The target is the Mth938-like domain-containing protein from Alphaproteobacteria.

Target sequence: MKPRFEGQPALEAYGDGGFRLNGQRFEGSLIVTPVGVYPWDLTSVSGITPESLAPVVEAAGAFDFLIVGTGEHMASLPGAALARLTSLAIFPDVMATGPACRTYNLMLSENRRVAAALIAVA

Starting nanobody, numbered sequentially rather than by an antibody scheme: QLQLVESGGGLVQAGGSMRLSCAASGSIDGYIWGWHRQAPGKQRELVAAILGERTIYDDSVKGRFTISRDNTKNTVYLQMNSLKVEDTAVYYCARRARGSPYEWYWGQGTQVTVSS

Folding the sequences together gives this model.
């Protein structure tokens, strides 16, 4: 498990294959939950598996909303991943990564219990 | 102490409809509520869940089942339409505990039997 931040960080930037959080650059796709920030070792929506969502599943009691950023364009989640989330009563909001970052930041600023799983974009 | 009482189950012919009710001893607002079912010889599975105005459904029941709530009656409902024999199961109402991804507070269950 990657180091946790004090307080759940907002997304300061996205693009060029990564994200900025807490003034730090993170390369690649990312999962952000109330209990930690984790690398997400995939580059496209087709790579999303139930196993790849383990940090989301482990944190499910800590959030009410999951924002999923699918990359440059909105895409559907693979059926197995959606079935895993559904089985745990996790309510995903699926959109392109740019809008996902903005939605995550808005919900976080409203003190909503939110997690995000974000595919990096260029 | 949270108490959940399911009602509305019974015998129904395939193609028919049935509504299950889950009466809670306290306010239902602000929590994730779910209906689960357990068919003979199978594991308990989520069929539908609700949080505020948002709902999700297992693929096997989409378009046929509707979860809803009435905060004034502290009641969660499952409307089941176009019932199939494979919908036969014990149906459990449940509320999600906060702070644990796998903890649910369960009702006692109500039997639904769909005959062909």
């Amino acid at each position: 498990m990657k180091p946790r931040f004090e307080g759940q960080p907002a997304l300061e930037a996205y693009g060029d294959g990564g994200f900025r959080l807490n003034g730090q650059r993170f390369e690649g796709s990312l999962i952000v939950t109330p209990v930690g920030v984790y690398p997400w070792d995939l580059t496209s929506v087709s790579g999303i598996t139930p196993e790849s969502l383990a940090p989301v599943v482990e944190a499910a009691g800590a959030f009410d909303f999951l924002i999923v950023g699918t990359g440059e364009h909105m895409a559907s989640l693979p059926g197995a991943a959606l079935a895993r989330l559904t089985s745990l009563a996790i309510f995903p909001d699926v959109m392109a990564t740019g809008p996902a970052c903005r939605t995550y930041n808005l919900m976080l600023s409203e003190n909503r219990r939110v997690a995000a799983a974000l595919i990096a974009v260029a | 102490q949270l108490q959940l009482v399911e009602s509305g189950g019974g015998l129904v012919q395939a193609g028919g409809s049935m509504r299950l009710s889950c009466a809670a001893s306290g306010s239902i607002d602000g929590y994730i509520w779910g209906w689960h079912r357990q068919a003979p010889g199978k594991q308990r599975e989520l069929v539908a869940a609700i949080l505020g105005e948002r709902t999700i459904y297992d693929d096997s029941v989409k378009g046929r089942f509707t979860i809803s709530r009435d905060n004034t009656k502290n009641t969660v409902y499952l409307q089941m339409n176009s019932l199939k024999v494979e919908d036969t199961a014990v149906y459990y109402c449940a509320r999600r505990a906060r702070g644990s991804p796998y903890e649910w507070y369960w009702g006692q269950g109500t039997q639904v039997t769909v005959s062909s």

All structures and effects on binding described here are computed, and none has been tested by experiment.

Trial 1 makes L51G and R98K in the starting nanobody, our first baseline. Predicted affinity decreases sharply. In the baseline, Leu51 of CDR2 rests against the target's Asp64, Phe65 and Phe91, and Arg98 of CDR3 lies against target Arg113. The variant has no reliable bound pose. Glycine plausibly leaves the aromatic rings uncovered, while lysine keeps arginine's charge but loses its flat guanidinium group. Either mutation could be responsible.

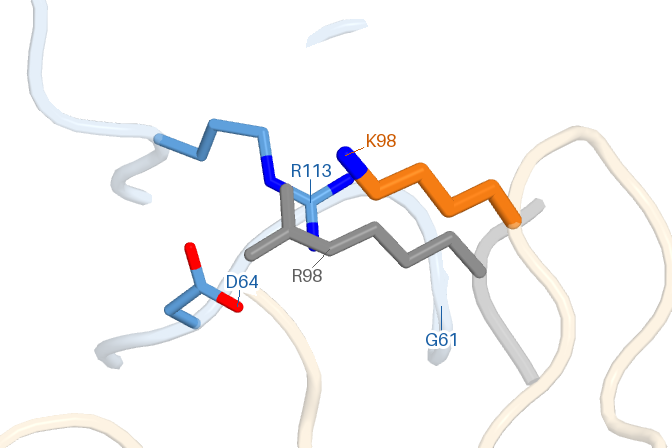
R98K beside target Gly61, Asp64 and Arg113, with the old side chain in gray, the new one in orange and target residues in blue. These views use one predicted model apiece and draw its polar contacts as dashes; the text follows the consensus of the predictions, so the two can differ.

Trial 2 tests I50T in CDR2, and the variant is far less likely to bind, by the model. Binder Ile50 only grazes target Phe91, so direct contact hardly explains why no convincing complex forms. Perhaps the isoleucine supports the loop's shape in a way the smaller, polar threonine cannot.

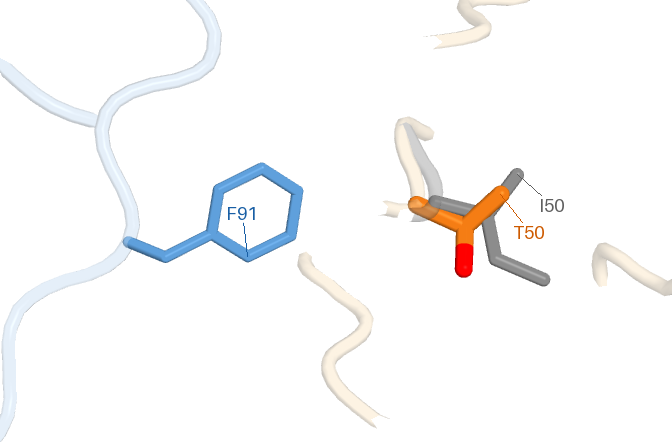
I50T overlaid on the baseline pose, near target Phe91.

Trial 3 pairs I32W in CDR1 with A49V in CDR2. The combination is computed to be strongly unfavorable. Binder Ile32 and Ala49 both touch target Phe91, and Ala49 also meets target Ala89. Each mutation adds bulk where the surfaces already meet, so crowding is a reasonable guess, although the variant's placement is too uncertain to confirm it.

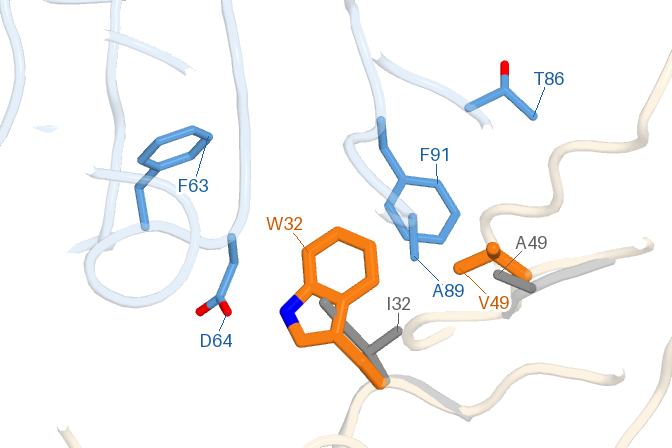
I32W and A49V overlaid on the baseline pose, with target residues including Ala89 and Phe91.

Trial 4 introduces L51E, and predicted binding is greatly reduced. Glutamate replaces a hydrophobic binder side chain that covers target Phe65 and Phe91, bringing a negative charge toward target Asp64. No dependable pose emerges. Burying a carboxylate is costly, especially beside another, which may explain the loss.

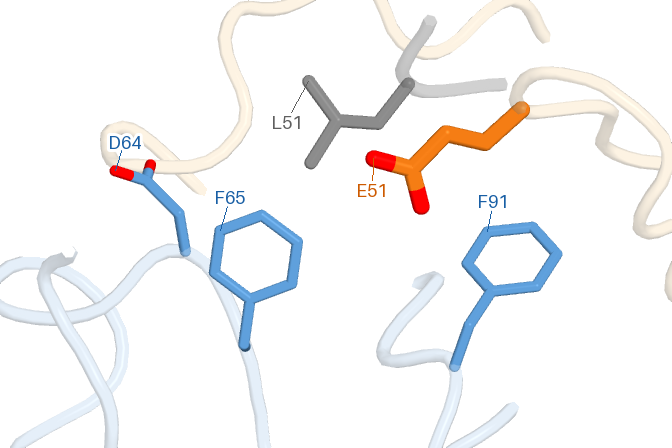
L51E with target Asp64, Phe65 and Phe91.

Trial 5 combines Y57R in CDR2 and R96Y in CDR3. Predicted affinity decreases steeply. In the baseline, binder Tyr57 just brushes target Thr86, whereas binder Arg96 donates a hydrogen bond to the backbone of target Leu88. Tyrosine probably cannot reproduce arginine's reach and bonding geometry, but with two mutations and no settled pose, the cause stays open.

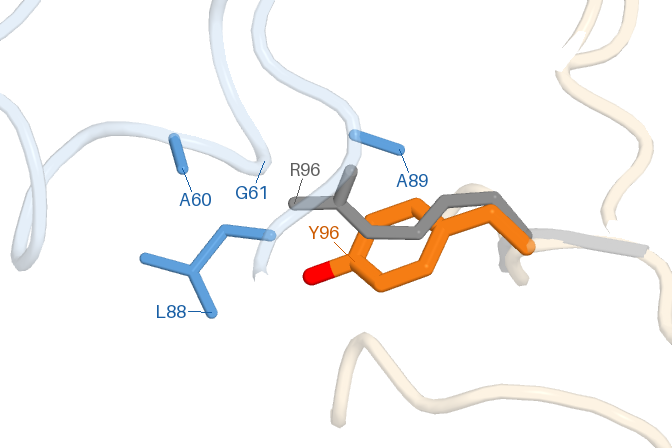
R96Y overlaid on the baseline pose, among target Ala60, Gly61, Leu88 and Ala89.

Trial 6 makes R98A alone, which is computed to be highly unfavorable. Binder Arg98 sits close to target Arg113, so removing its charge might be expected to relieve repulsion. Yet the model can no longer place the nanobody with confidence. Arginines can stack despite their like charges, and this contact may be worth more than the repulsion costs.

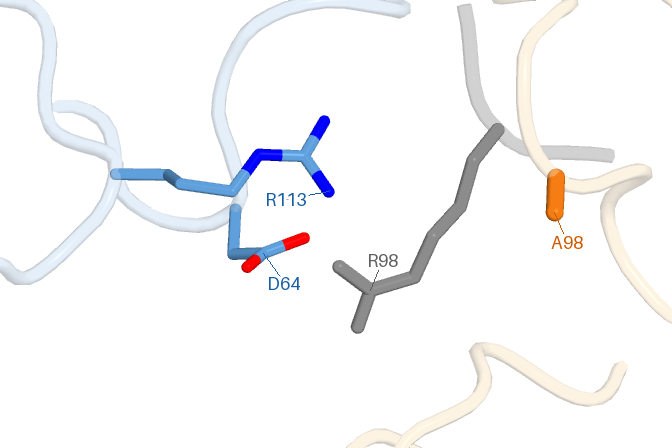
R98A overlaid on the baseline pose, near target Asp64 and Arg113.

Trial 7 applies L51Y and R96L. By the model, this nanobody is much less likely to bind. Its pose is unresolved, so we reason from the baseline. A leucine side chain at binder position 96 cannot hydrogen-bond to target Leu88, and a rigid tyrosine at 51 may fit poorly against target Phe65 and Phe91. Their effects cannot be separated here.

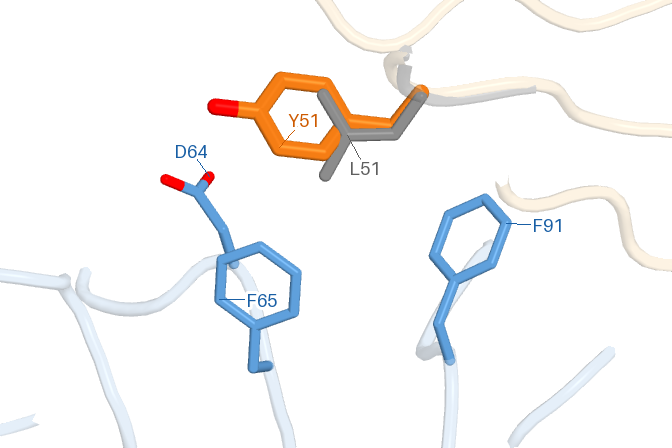
L51Y overlaid on the baseline pose, against target Asp64, Phe65 and Phe91.

Trial 8 changes CDR3 with A97G and E103D. Predicted binding is improved, and both mutations enter the baseline. Neither position makes a lasting contact with the target, before or after. Elsewhere, binder Arg54 and Gly99 lose their hydrogen bonds to the target backbone at Phe91 and Gly61, respectively. The contacts therefore do not explain the gain. A flexible glycine and a shorter acidic side chain might let the loop settle differently.

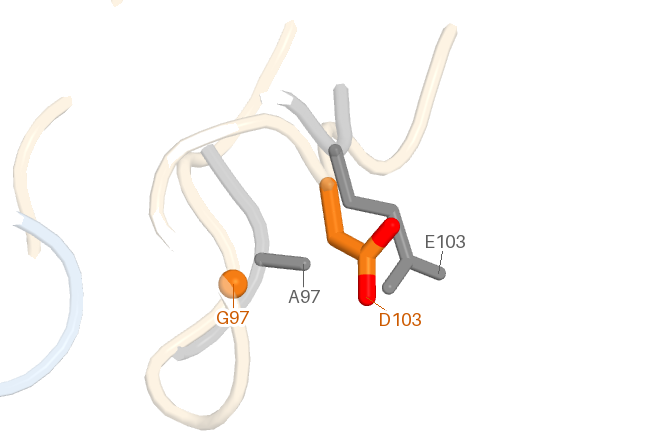
A97G and E103D, with no target residue near enough to draw.

Trial 9 tests G52Y in CDR2. Predicted binding is essentially unchanged, so the baseline keeps Gly52. The glycine has no consistent partner, whereas the tyrosine reaches target Phe65. Binder Pro101 also gains contact with target Val57, but binder Arg96 loses a hydrogen bond that the current baseline makes to the backbone of target Ala60. These changes may cancel out.

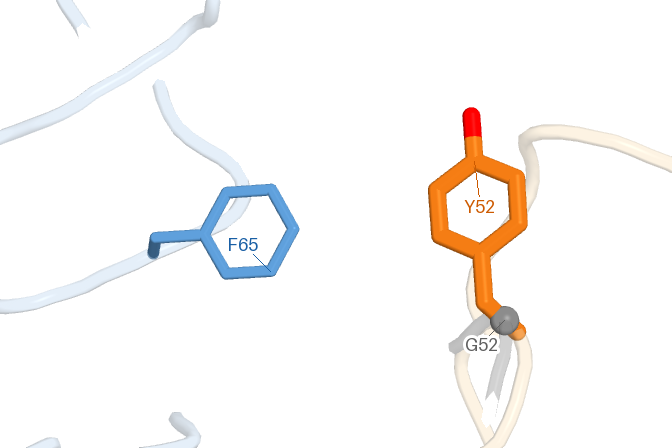
G52Y beside target Phe65.

Trial 10 makes I32L and Y57F, and predicted affinity decreases greatly. Leucine shifts the branch point of the binder side chain touching target Phe91, and phenylalanine removes a hydroxyl from one that only skims target Thr86. Both are conservative mutations, yet no trustworthy pose remains. Exact shape at 32, or the hydroxyl at 57, may matter more than chemical similarity suggests.

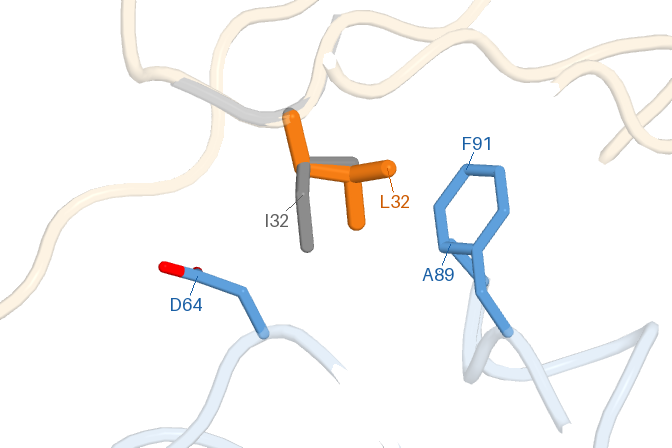
I32L overlaid on the baseline pose, near target Asp64, Ala89 and Phe91.

Trial 11 combines G52Y with I56L, both in CDR2. The pair is computed to be favorable and is carried forward. Binder Tyr52 again meets target Phe65, while Leu56 touches the same target residues as the isoleucine it replaces: Thr86, Ala89 and Phe91. Since G52Y alone is neutral on the same baseline, I56L makes the difference, though it may need Tyr52 to do so. Leucine's branching presumably fits this largely nonpolar patch more closely.

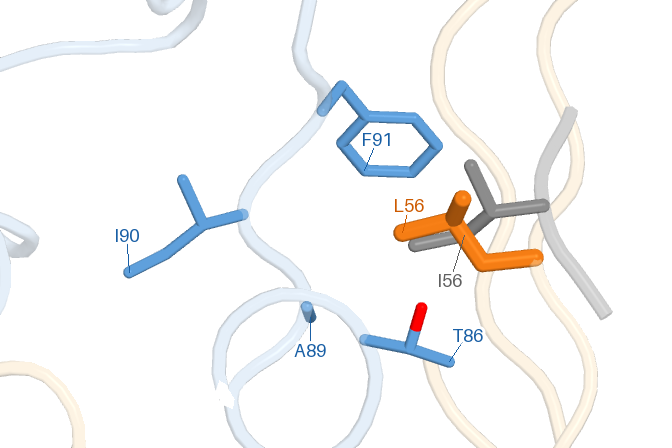
I56L with target Thr86, Ala89, Ile90 and Phe91.

Trial 12 introduces S100V in CDR3. Predicted affinity increases, and Val100 joins the baseline. Serine makes only glancing contact with target Gly61, whereas valine nestles against target Ala59, Gly61 and Ala62. These small helical residues offer a surface that seems suited to a compact hydrophobic group. Binder Arg96 also gains a hydrogen bond to the backbone of target Phe63. Binder Tyr102 moves from target Leu88 to Ala60 and Gly61, and binder Pro101 leaves Ala60, so loop rearrangement may contribute.

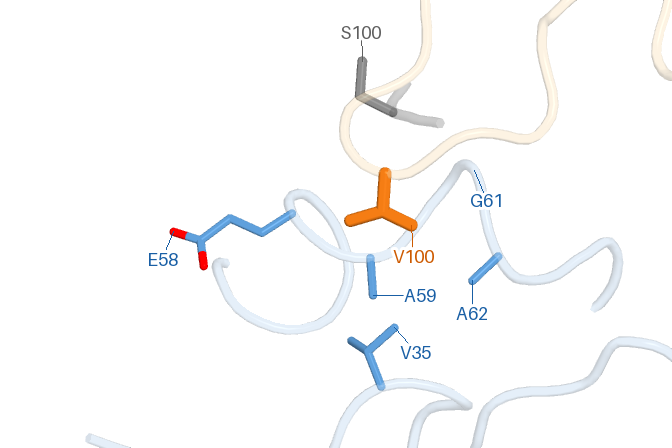
S100V with target Val35, Glu58, Ala59, Gly61 and Ala62.

Trial 13 pairs I50Y with Y102F. Predicted binding is severely reduced. Binder Ile50 has only marginal contact with target Phe91, while binder Tyr102 lies on target Ala60 and Gly61. The variant finds no well-defined position on the target. As with I50T, replacing Ile50 may disturb CDR2, but the missing hydroxyl at 102 could also count.

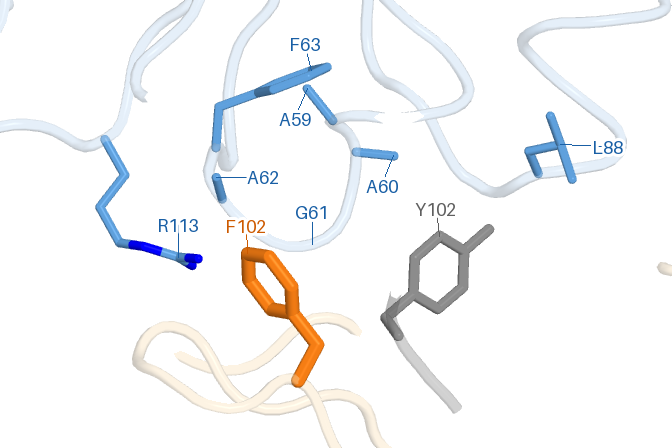
Y102F overlaid on the baseline pose, with target residues including Ala60, Gly61 and Leu88.

Trial 14 makes L51M and Y102Q, giving a design that is less likely to bind, by the model. Binder Met51 retains leucine's contacts with target Asp64, Phe65 and Phe91. Binder Gln102 still touches target Ala60, loses Gly61 and gains a hydrogen bond to the target backbone at Leu88. That bond may not repay the loss of the aromatic ring, or flexible methionine may fit less snugly than leucine.

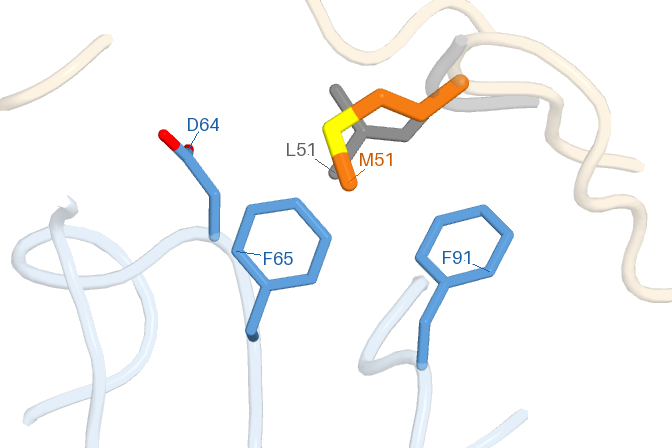
L51M with target Asp64, Phe65 and Phe91.

Trial 15 tests V100E, and predicted affinity decreases. Valine's contacts with target Ala59, Gly61 and Ala62 disappear, and glutamate finds no stable replacement. Binder Arg96 also loses its hydrogen bonds to the target backbone at Ala60, Phe63 and Ala89. This suggests that a nonpolar anchor at 100 helps hold other parts of CDR3 in place.

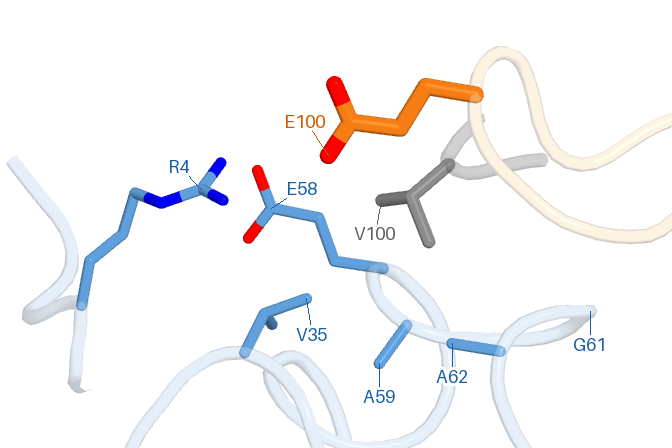
V100E with target residues including Glu58, Ala59, Gly61 and Ala62.

Trial 16 makes R98Y. The mutation is computed to be very unfavorable, and the baseline stands. Binder Arg98 leans on target Arg113, and although an aromatic ring can in principle stack with an arginine, the tyrosine variant yields no credible pose. Together with the alanine and lysine variants, this hints that arginine's particular shape and chemistry matter here.

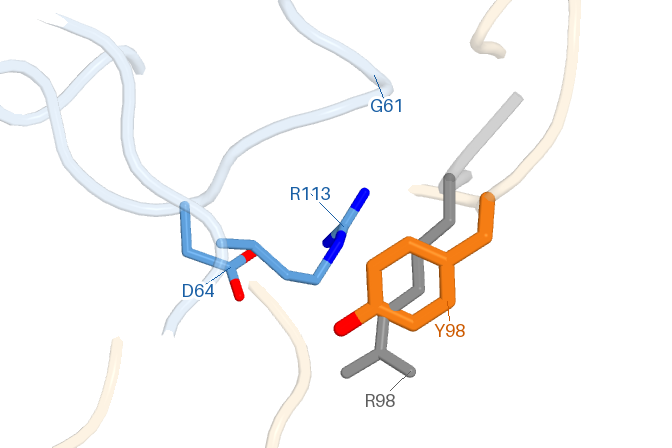
R98Y overlaid on the baseline pose, near target Gly61, Asp64 and Arg113.

The best design overall comes from trial 12 and carries G52Y, I56L, A97G, S100V and E103D. Its predicted binding is greatly improved over the start, with moderate confidence in the modeled interface.

Final sequence: QLQLVESGGGLVQAGGSMRLSCAASGSIDGYIWGWHRQAPGKQRELVAAILYERTLYDDSVKGRFTISRDNTKNTVYLQMNSLKVEDTAVYYCARRGRGVPYDWYWGQGTQVTVSS

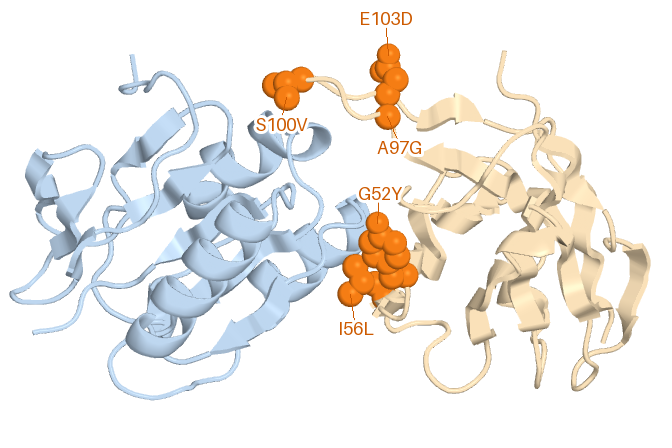
The final complex, with the target in pale blue, the binder in pale orange and side chains that differ from the start as orange spheres.

The predictions favor a binder that covers the target's Phe65, Ala89 and Phe91 with closely fitted nonpolar side chains. Binder Ile32, Ala49, Leu51 and Leu56 surround Phe91, while binder Leu46 and Trp104 meet Ala89. Binder Tyr52 adds contact with Phe65, though it brings no predicted gain alone, and binder Arg54 lies against both rings and forms a salt bridge with target Asp93.

In CDR3, the model favors a compact hydrophobic residue at 100 and retains Tyr102, both against the target's helical stretch from Ala59 to Ala62. Binder Arg96 supplies hydrogen bonds to the target backbone at Ala60, Phe63, Leu88 and Ala89, and binder Arg98 is preferred despite its like-charged neighbor. The binder's Gly97 and Asp103 are favored as a pair, without any steady target contact.

The predictions argue against glutamate at binder positions 51 and 100, and against replacing Ile50 or Arg98. More tentatively, because those mutations come in pairs, they also discourage added bulk at 32 and 49, reshaping Ile32 or Leu51, and replacing Tyr57, Arg96 or Tyr102.